The target is a PqqD family protein from Bacillaceae, with this sequence: MDKYIRNEQYDVTTNFDNEWIILNTDRFTVTKINDIGGFCWTLLKQPQSVHTLTQAIKQEYVEVNESIEKDIHHFLSELLTLNLINYAS

Our starting binder is a nanobody, numbered sequentially along its chain: QVQLVESGGGLVRTGGSLRLSCAASGSIVTILRSKWYRQAPGLQREWIATILYGFFDSYASSVEGRFTGSRENEETVYLYLNNLEPEDTAVYYCEVFISETEESYWGQGTQVTVSS

Folding the sequences together gives this model.
């Protein structure tokens, strides 16, 4: 079971609505994470798996679609591509 | 069978705006993610944006603040191009991931030309 952790080397700005703005100066990208993504980003300060994120979302949100685990998998895969998270060992 | 139709390109002066459209056709389709690329004549294709609807959007720093992606509905996505410069002249491509097929599809590109 793969675990992931956010990459802390980049400048991060947050606003009042759990919205994160991340500047990746190595890749020259600006990423804005919000809504459920922002909730996950907060948890990724510690190692997380697709399973632990999915369970945390189900506990925090009243209504969660049945594809949420697949959506989280896509979310993490894209964040890896953007070098915003790393595998945790 | 899923097909993508790109539109919204054209000729615009420096400082102008365009709205690029990428629409999926076929049976029931849901676009979960769009990626946008551009290719100027004689150059390699350049990634410019990724939008994962409901989670995040990410942009190359060269277009951040000027370009914004959105989803009109499950079958149509837009890329808004504002404050265009001659250096933005390129063919723009969309790549979308469709939930029902679990595959990605490419549009054929739309030309954007920015004149001084």

Every structure and outcome here is a computed prediction, with no experiment behind it.

## Methionine at 55

We begin with F55M. In the binder's CDR2 loop, Phe55 rests against the target's Ile36, Gly37, Asp71, Ile72 and Phe75, and shares a backbone hydrogen bond with Asn34. Once the change is made, the predicted interaction is about as strong as in the parent, our best design so far, which we keep. Methionine retains these contacts except Ile72, so a flexible hydrophobic chain can apparently stand in for the ring.

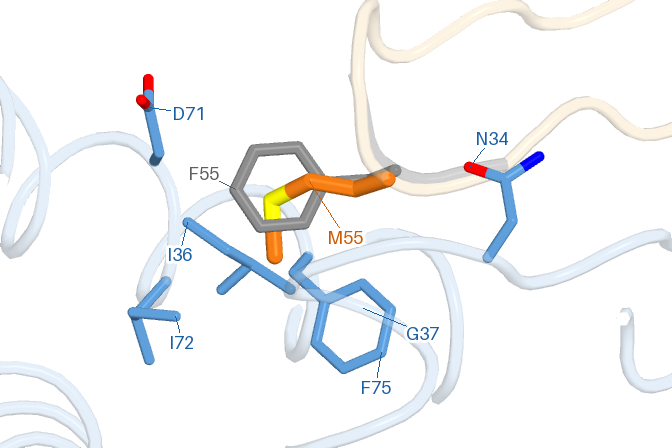
F55M beside target Ile36, Ile72 and Phe75, with the old side chain gray, the new one orange and target residues blue. Dashes in these pictures mark polar contacts in a single prediction; the text follows the consensus of the predictions, so the two can differ.

## Leucine at 56

Next door, the binder is altered by F56L. Phe56 touches the target's Thr31, Ile33, Phe75, Glu78, Leu79 and Leu82. The modelled grip tightens, and this variant becomes the parent. Leucine keeps Thr31, Ile33 and Phe75, while binder Thr50 now meets target Glu78. The contacts don't readily explain the gain, though a smaller hydrophobic group may fit more comfortably between the target's strand and helix.

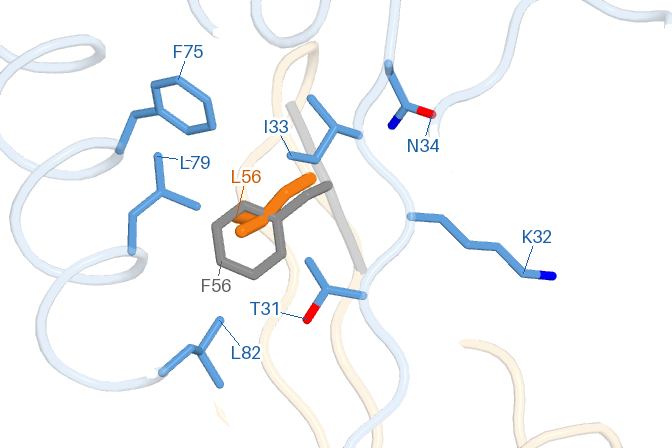
F56L among target Thr31, Ile33, Phe75, Leu79 and Leu82.

## Glutamate at 57

Now take D57E. Binder Asp57 is hydrogen-bonded to target Lys32, backbone to backbone. With this change, the predicted association seems to hold, and the parent stays. Glutamate makes the same bond and carries the same charge, so the extra length probably matters little.

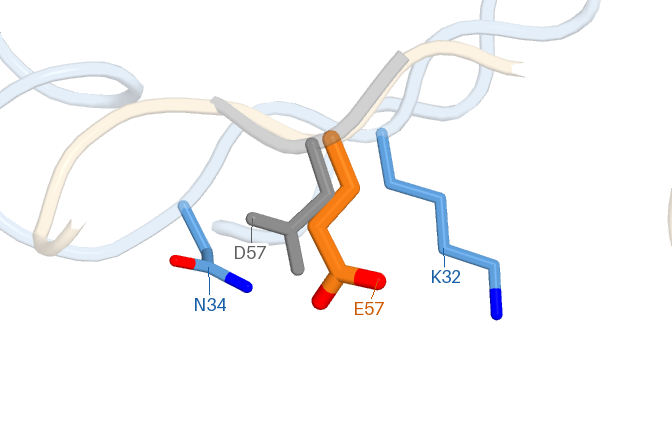
D57E near target Lys32 and Asn34.

## Tryptophan at 55

Consider F55W, replacing the phenylalanine that lies against the target's helices at Ile36, Gly37, Asp71, Ile72 and Phe75. It improves computed binding, and we carry it forward with F56L. Tryptophan keeps those partners and the backbone bond to Asn34, and also reaches target Ile68. Its larger ring system plausibly covers this mostly hydrophobic patch more fully.

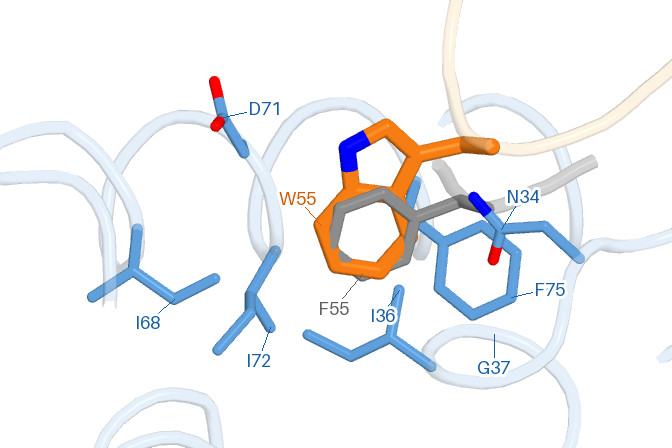
F55W with target Ile36, Gly37, Ile68, Asp71, Ile72 and Phe75.

## Phenylalanine at 58

Variant S58F replaces a binder serine that touches target Thr31 and Leu82 and hydrogen-bonds to Thr31. Predicted affinity falls far below the parent's, so we leave it behind. The ring contacts Thr31, Glu78 and Leu82, but the hydrogen bond is gone. Binder Arg33 also loses its salt bridge to target Glu78, and binder Trp47 parts from target Leu82. The bulk appears to crowd out its neighbors.

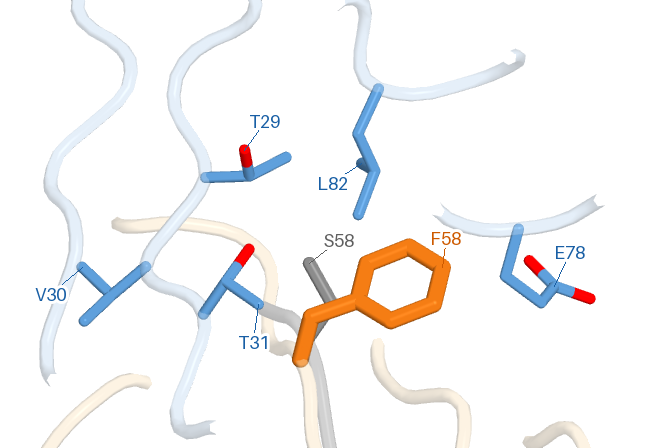
S58F beside target Thr31, Glu78 and Leu82.

## Serine at 57

The change D57S removes the charge from binder Asp57, whose contact is the backbone bond to target Lys32. The prediction is improved binding, and Ser57 joins the parent. The backbone bond persists, while binder Trp55 settles against target Asn34 and leaves Ile72. Since glutamate offers no gain here, shedding negative charge may be what helps against this acidic target, though no direct contact shows it.

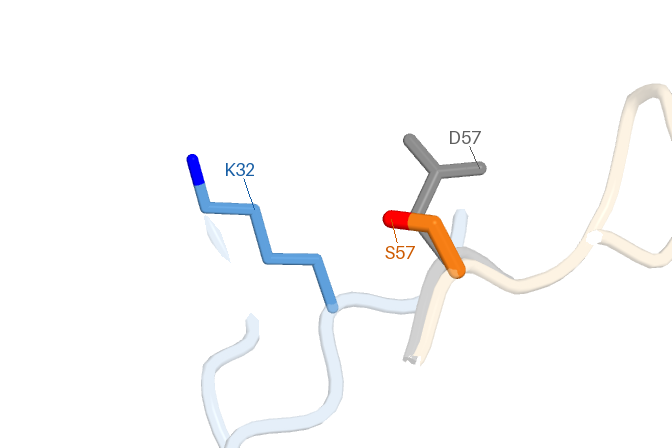
D57S next to target Lys32.

## Leucine at 58

With S58L we return to the serine that hydrogen-bonds to target Thr31 and touches Leu82. Once leucine is in place, the modelled interaction is severely undermined, and we keep the parent. Leucine touches target Thr29, Thr31 and Leu82 without the hydrogen bond. Despite some new contacts elsewhere, binder Arg33 again loses target Glu78, and binder Trp47 loses Leu82. Crowding is again the likely cause.

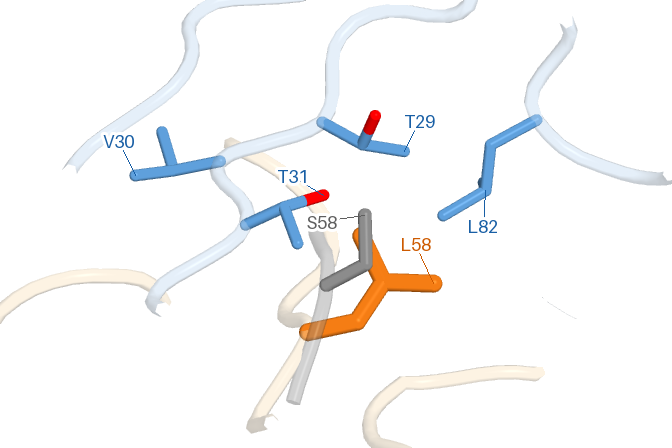
S58L among target Thr29, Val30, Thr31 and Leu82.

## Threonine at 58

Here the binder is altered by S58T, adding a methyl group to that same serine beside target Thr31 and Leu82. Its predicted grip loosens, so serine stays. Threonine preserves the hydrogen bond and both contacts, and adds target Thr29, yet binder Trp47 once more loses Leu82. Even with the hydroxyl retained, a little extra bulk seems to cost something.

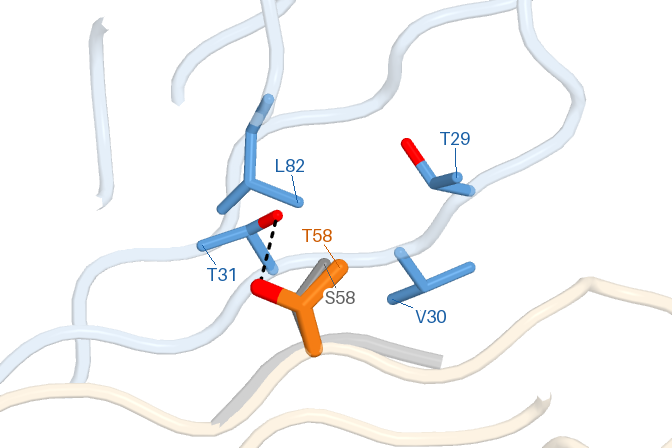
S58T with target Thr29, Val30, Thr31 and Leu82.

## Phenylalanine at 55

What about W55F, restoring the original residue? The parent's Trp55 touches target Asn34, Ile36, Gly37, Ile68, Asp71 and Phe75. With this change, the computed association deteriorates sharply, and we retain tryptophan. Phenylalanine picks up Ile72 but gives up Ile68 and the packing against Asn34, and binder Gly54 loses its hydrogen bond to Asn34. The loss looks larger than the earlier gain, perhaps because the interface with Ser57 depends more on the larger ring.

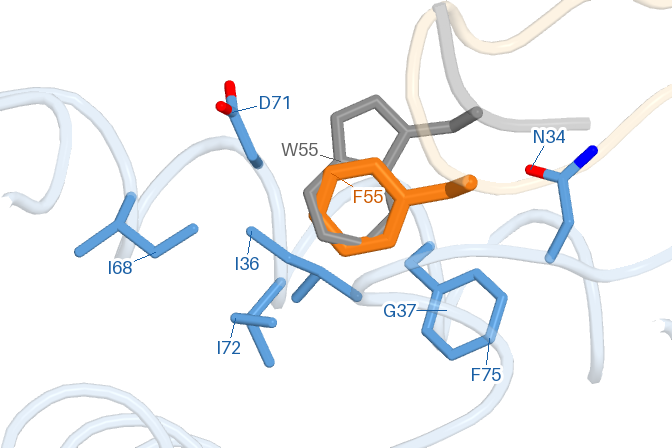
W55F beside target Asn34, Ile36, Ile68, Ile72 and Phe75.

## Phenylalanine at 59

Consider Y59F, at a binder tyrosine whose backbone pairs with that of target Val30. It tends to leave predicted binding alone, and the parent stands. The backbone bond survives, suggesting that the tyrosine's hydroxyl contributes little.

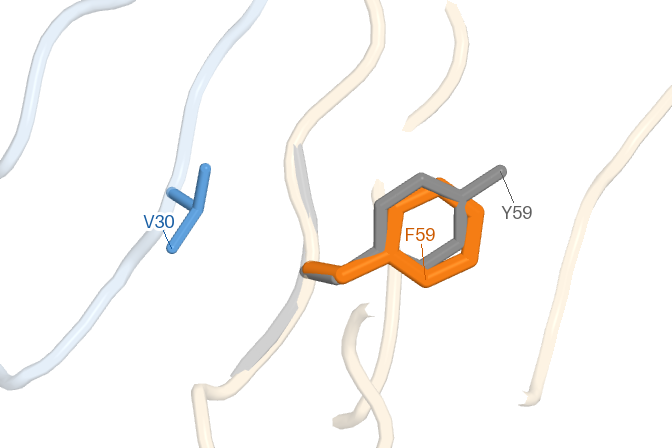
Y59F next to target Val30.

## Alanine at 58

Variant S58A strips the hydroxyl from binder Ser58, which hydrogen-bonds to target Thr31 and lies against Leu82. Expected affinity roughly matches the parent's, and we stay with serine. Alanine still touches both residues, with no hydrogen bond. Set beside threonine, leucine and phenylalanine, this suggests that small size matters more here than the bond does.

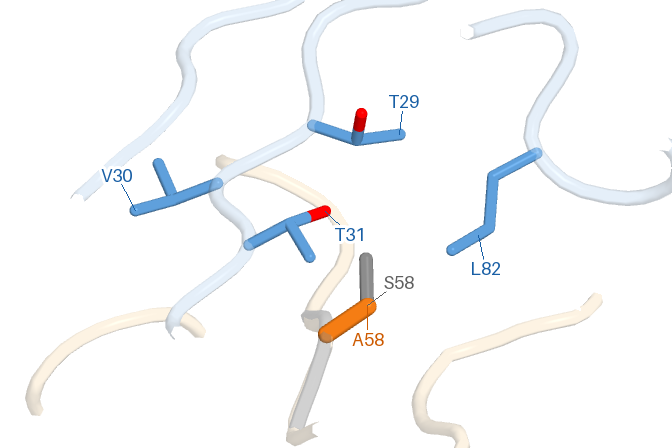
S58A among target Thr29, Val30, Thr31 and Leu82.

## Arginine at 56

Our next change is L56R. In the current parent, Leu56 touches target Thr31, Ile33, Phe75, Leu79 and Leu82. The prediction is greatly weakened binding, so leucine remains. This variant cannot be placed reliably on the target, which leaves no new contacts to describe. A reasonable inference is that this hydrophobic site cannot accommodate a long, charged side chain.

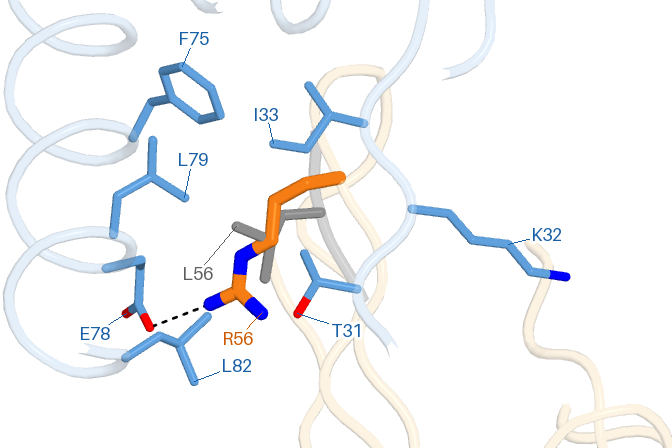
L56R with target Ile33, Phe75, Glu78, Leu79 and Leu82.

## Asparagine at 99

S99N takes us to the binder's CDR3, where Ser99 only grazes target Lys70. Once the change is made, the modelled interaction is essentially preserved, and the parent is unchanged. Asparagine does form a hydrogen bond to Lys70, but such a bond may gain little over those both groups could make with water.

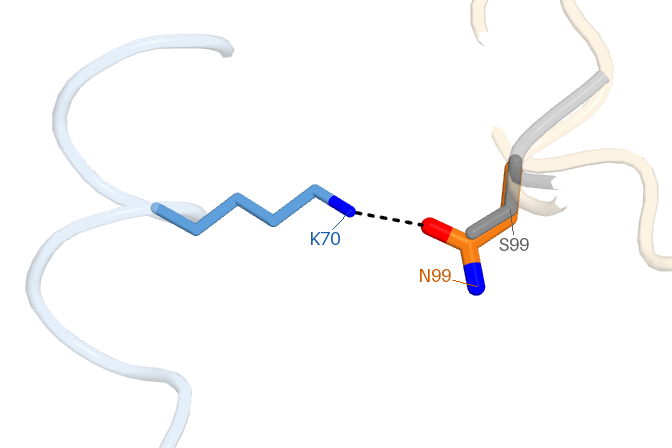
S99N near target Lys70.

## Lysine at 33

In CDR1, the binder is altered by R33K. Arg33 lies against target Glu78 and forms a salt bridge with it. The predicted grip stays much as it was, and we keep arginine. Lysine reproduces both the contact and the bridge, so either positive side chain seems to serve.

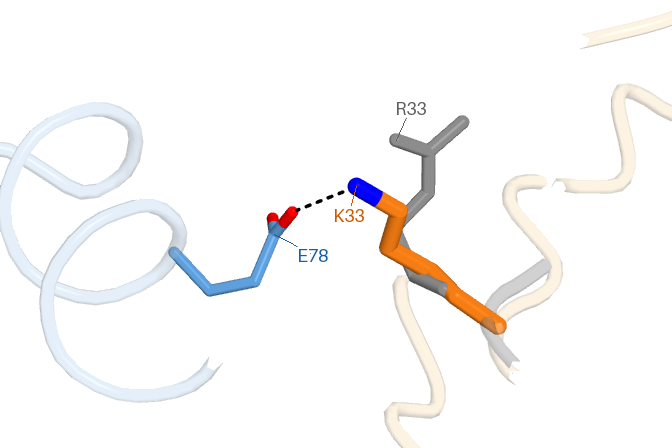
R33K beside target Glu78.

## Methionine at 57

Now take S57M, at the binder serine whose backbone bonds to target Lys32. With methionine, the computed association seems to hold, and the parent stays. The backbone bond remains and the longer side chain finds no new partner, consistent with a position that accepts different neutral residues.

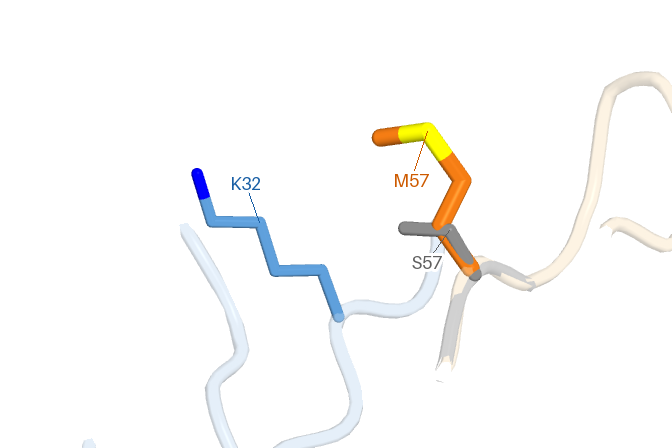
S57M next to target Lys32.

## Isoleucine at 57

Consider S57I, which puts a branched side chain on that same backbone partner of target Lys32. It tends to leave modelled binding alone, so we keep serine. The bond persists, and binder Leu32 now rests against target His74. Serine, methionine and isoleucine fare alike, which supports the idea that the earlier gain comes from removing the acid.

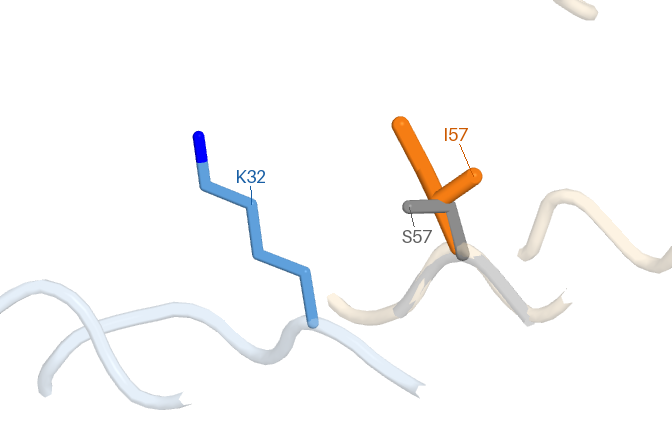
S57I alongside target Lys32.

## Phenylalanine at 32

Variant L32F enlarges a CDR1 leucine that just brushes target His74. Predicted affinity decreases relative to the parent, and we drop the change. The ring meets target Asp71 and His74, but binder Trp55 trades its packing against Asn34 for Ile72, and binder Gly54 loses its hydrogen bond to target Asn34. The new contacts may come at the price of disturbing CDR2.

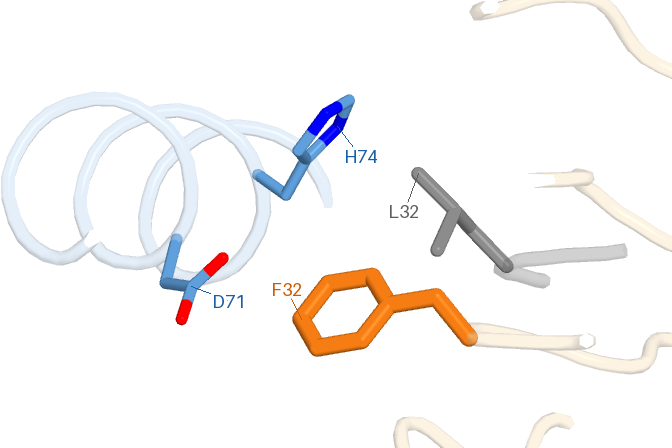
L32F beside target Asp71 and His74.

## What this target wants

The best design carries F55W/F56L/D57S and is predicted to bind far better than the starting nanobody, with a confidently modelled interface.

Here is its sequence: QVQLVESGGGLVRTGGSLRLSCAASGSIVTILRSKWYRQAPGLQREWIATILYGWLSSYASSVEGRFTGSRENEETVYLYLNNLEPEDTAVYYCEVFISETEESYWGQGTQVTVSS

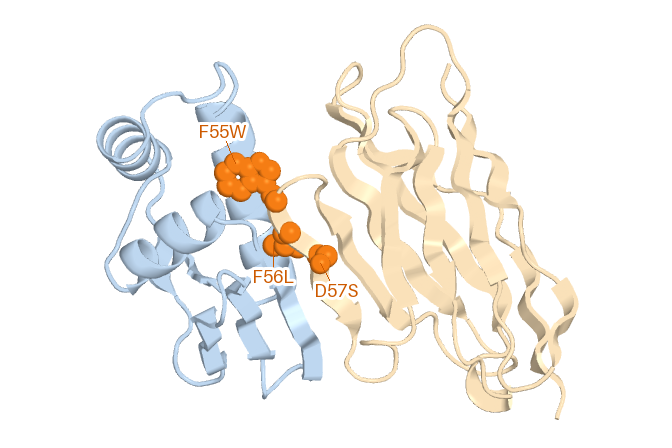
The whole final complex, with the target pale blue, the binder pale orange and the side chains of F55W/F56L/D57S as orange spheres.

The predictions favor an interface built around CDR2 and the framework just after it. Binder positions 55, 57, 59 and 61 pair, backbone to backbone, with target Asn34, Lys32, Val30 and Phe28, respectively. Along that stretch, they favor tryptophan at 55, reaching across the target's helices to Ile68, and hydrophobic leucine at 56, between strand and helix. Position 57 does better neutral than acidic, and position 58 does best with something as small as serine or alanine.

Around this core, the modelled binder offers Arg33 and Lys35 to target Glu78, with lysine serving about equally at 33, and Glu102 to target Lys70. Binder Trp47 covers target Thr29 and Leu82, and binder Phe97 meets target His74, though neither is varied here.

The predictions argue against arginine at 56, added bulk at 58, phenylalanine at 32 and a return to phenylalanine at 55. They give little reward for an extra hydrogen bond at 99. Above all, they favor side chains that fill the target's hydrophobic patch while leaving the neighboring backbone bonds and salt bridges undisturbed.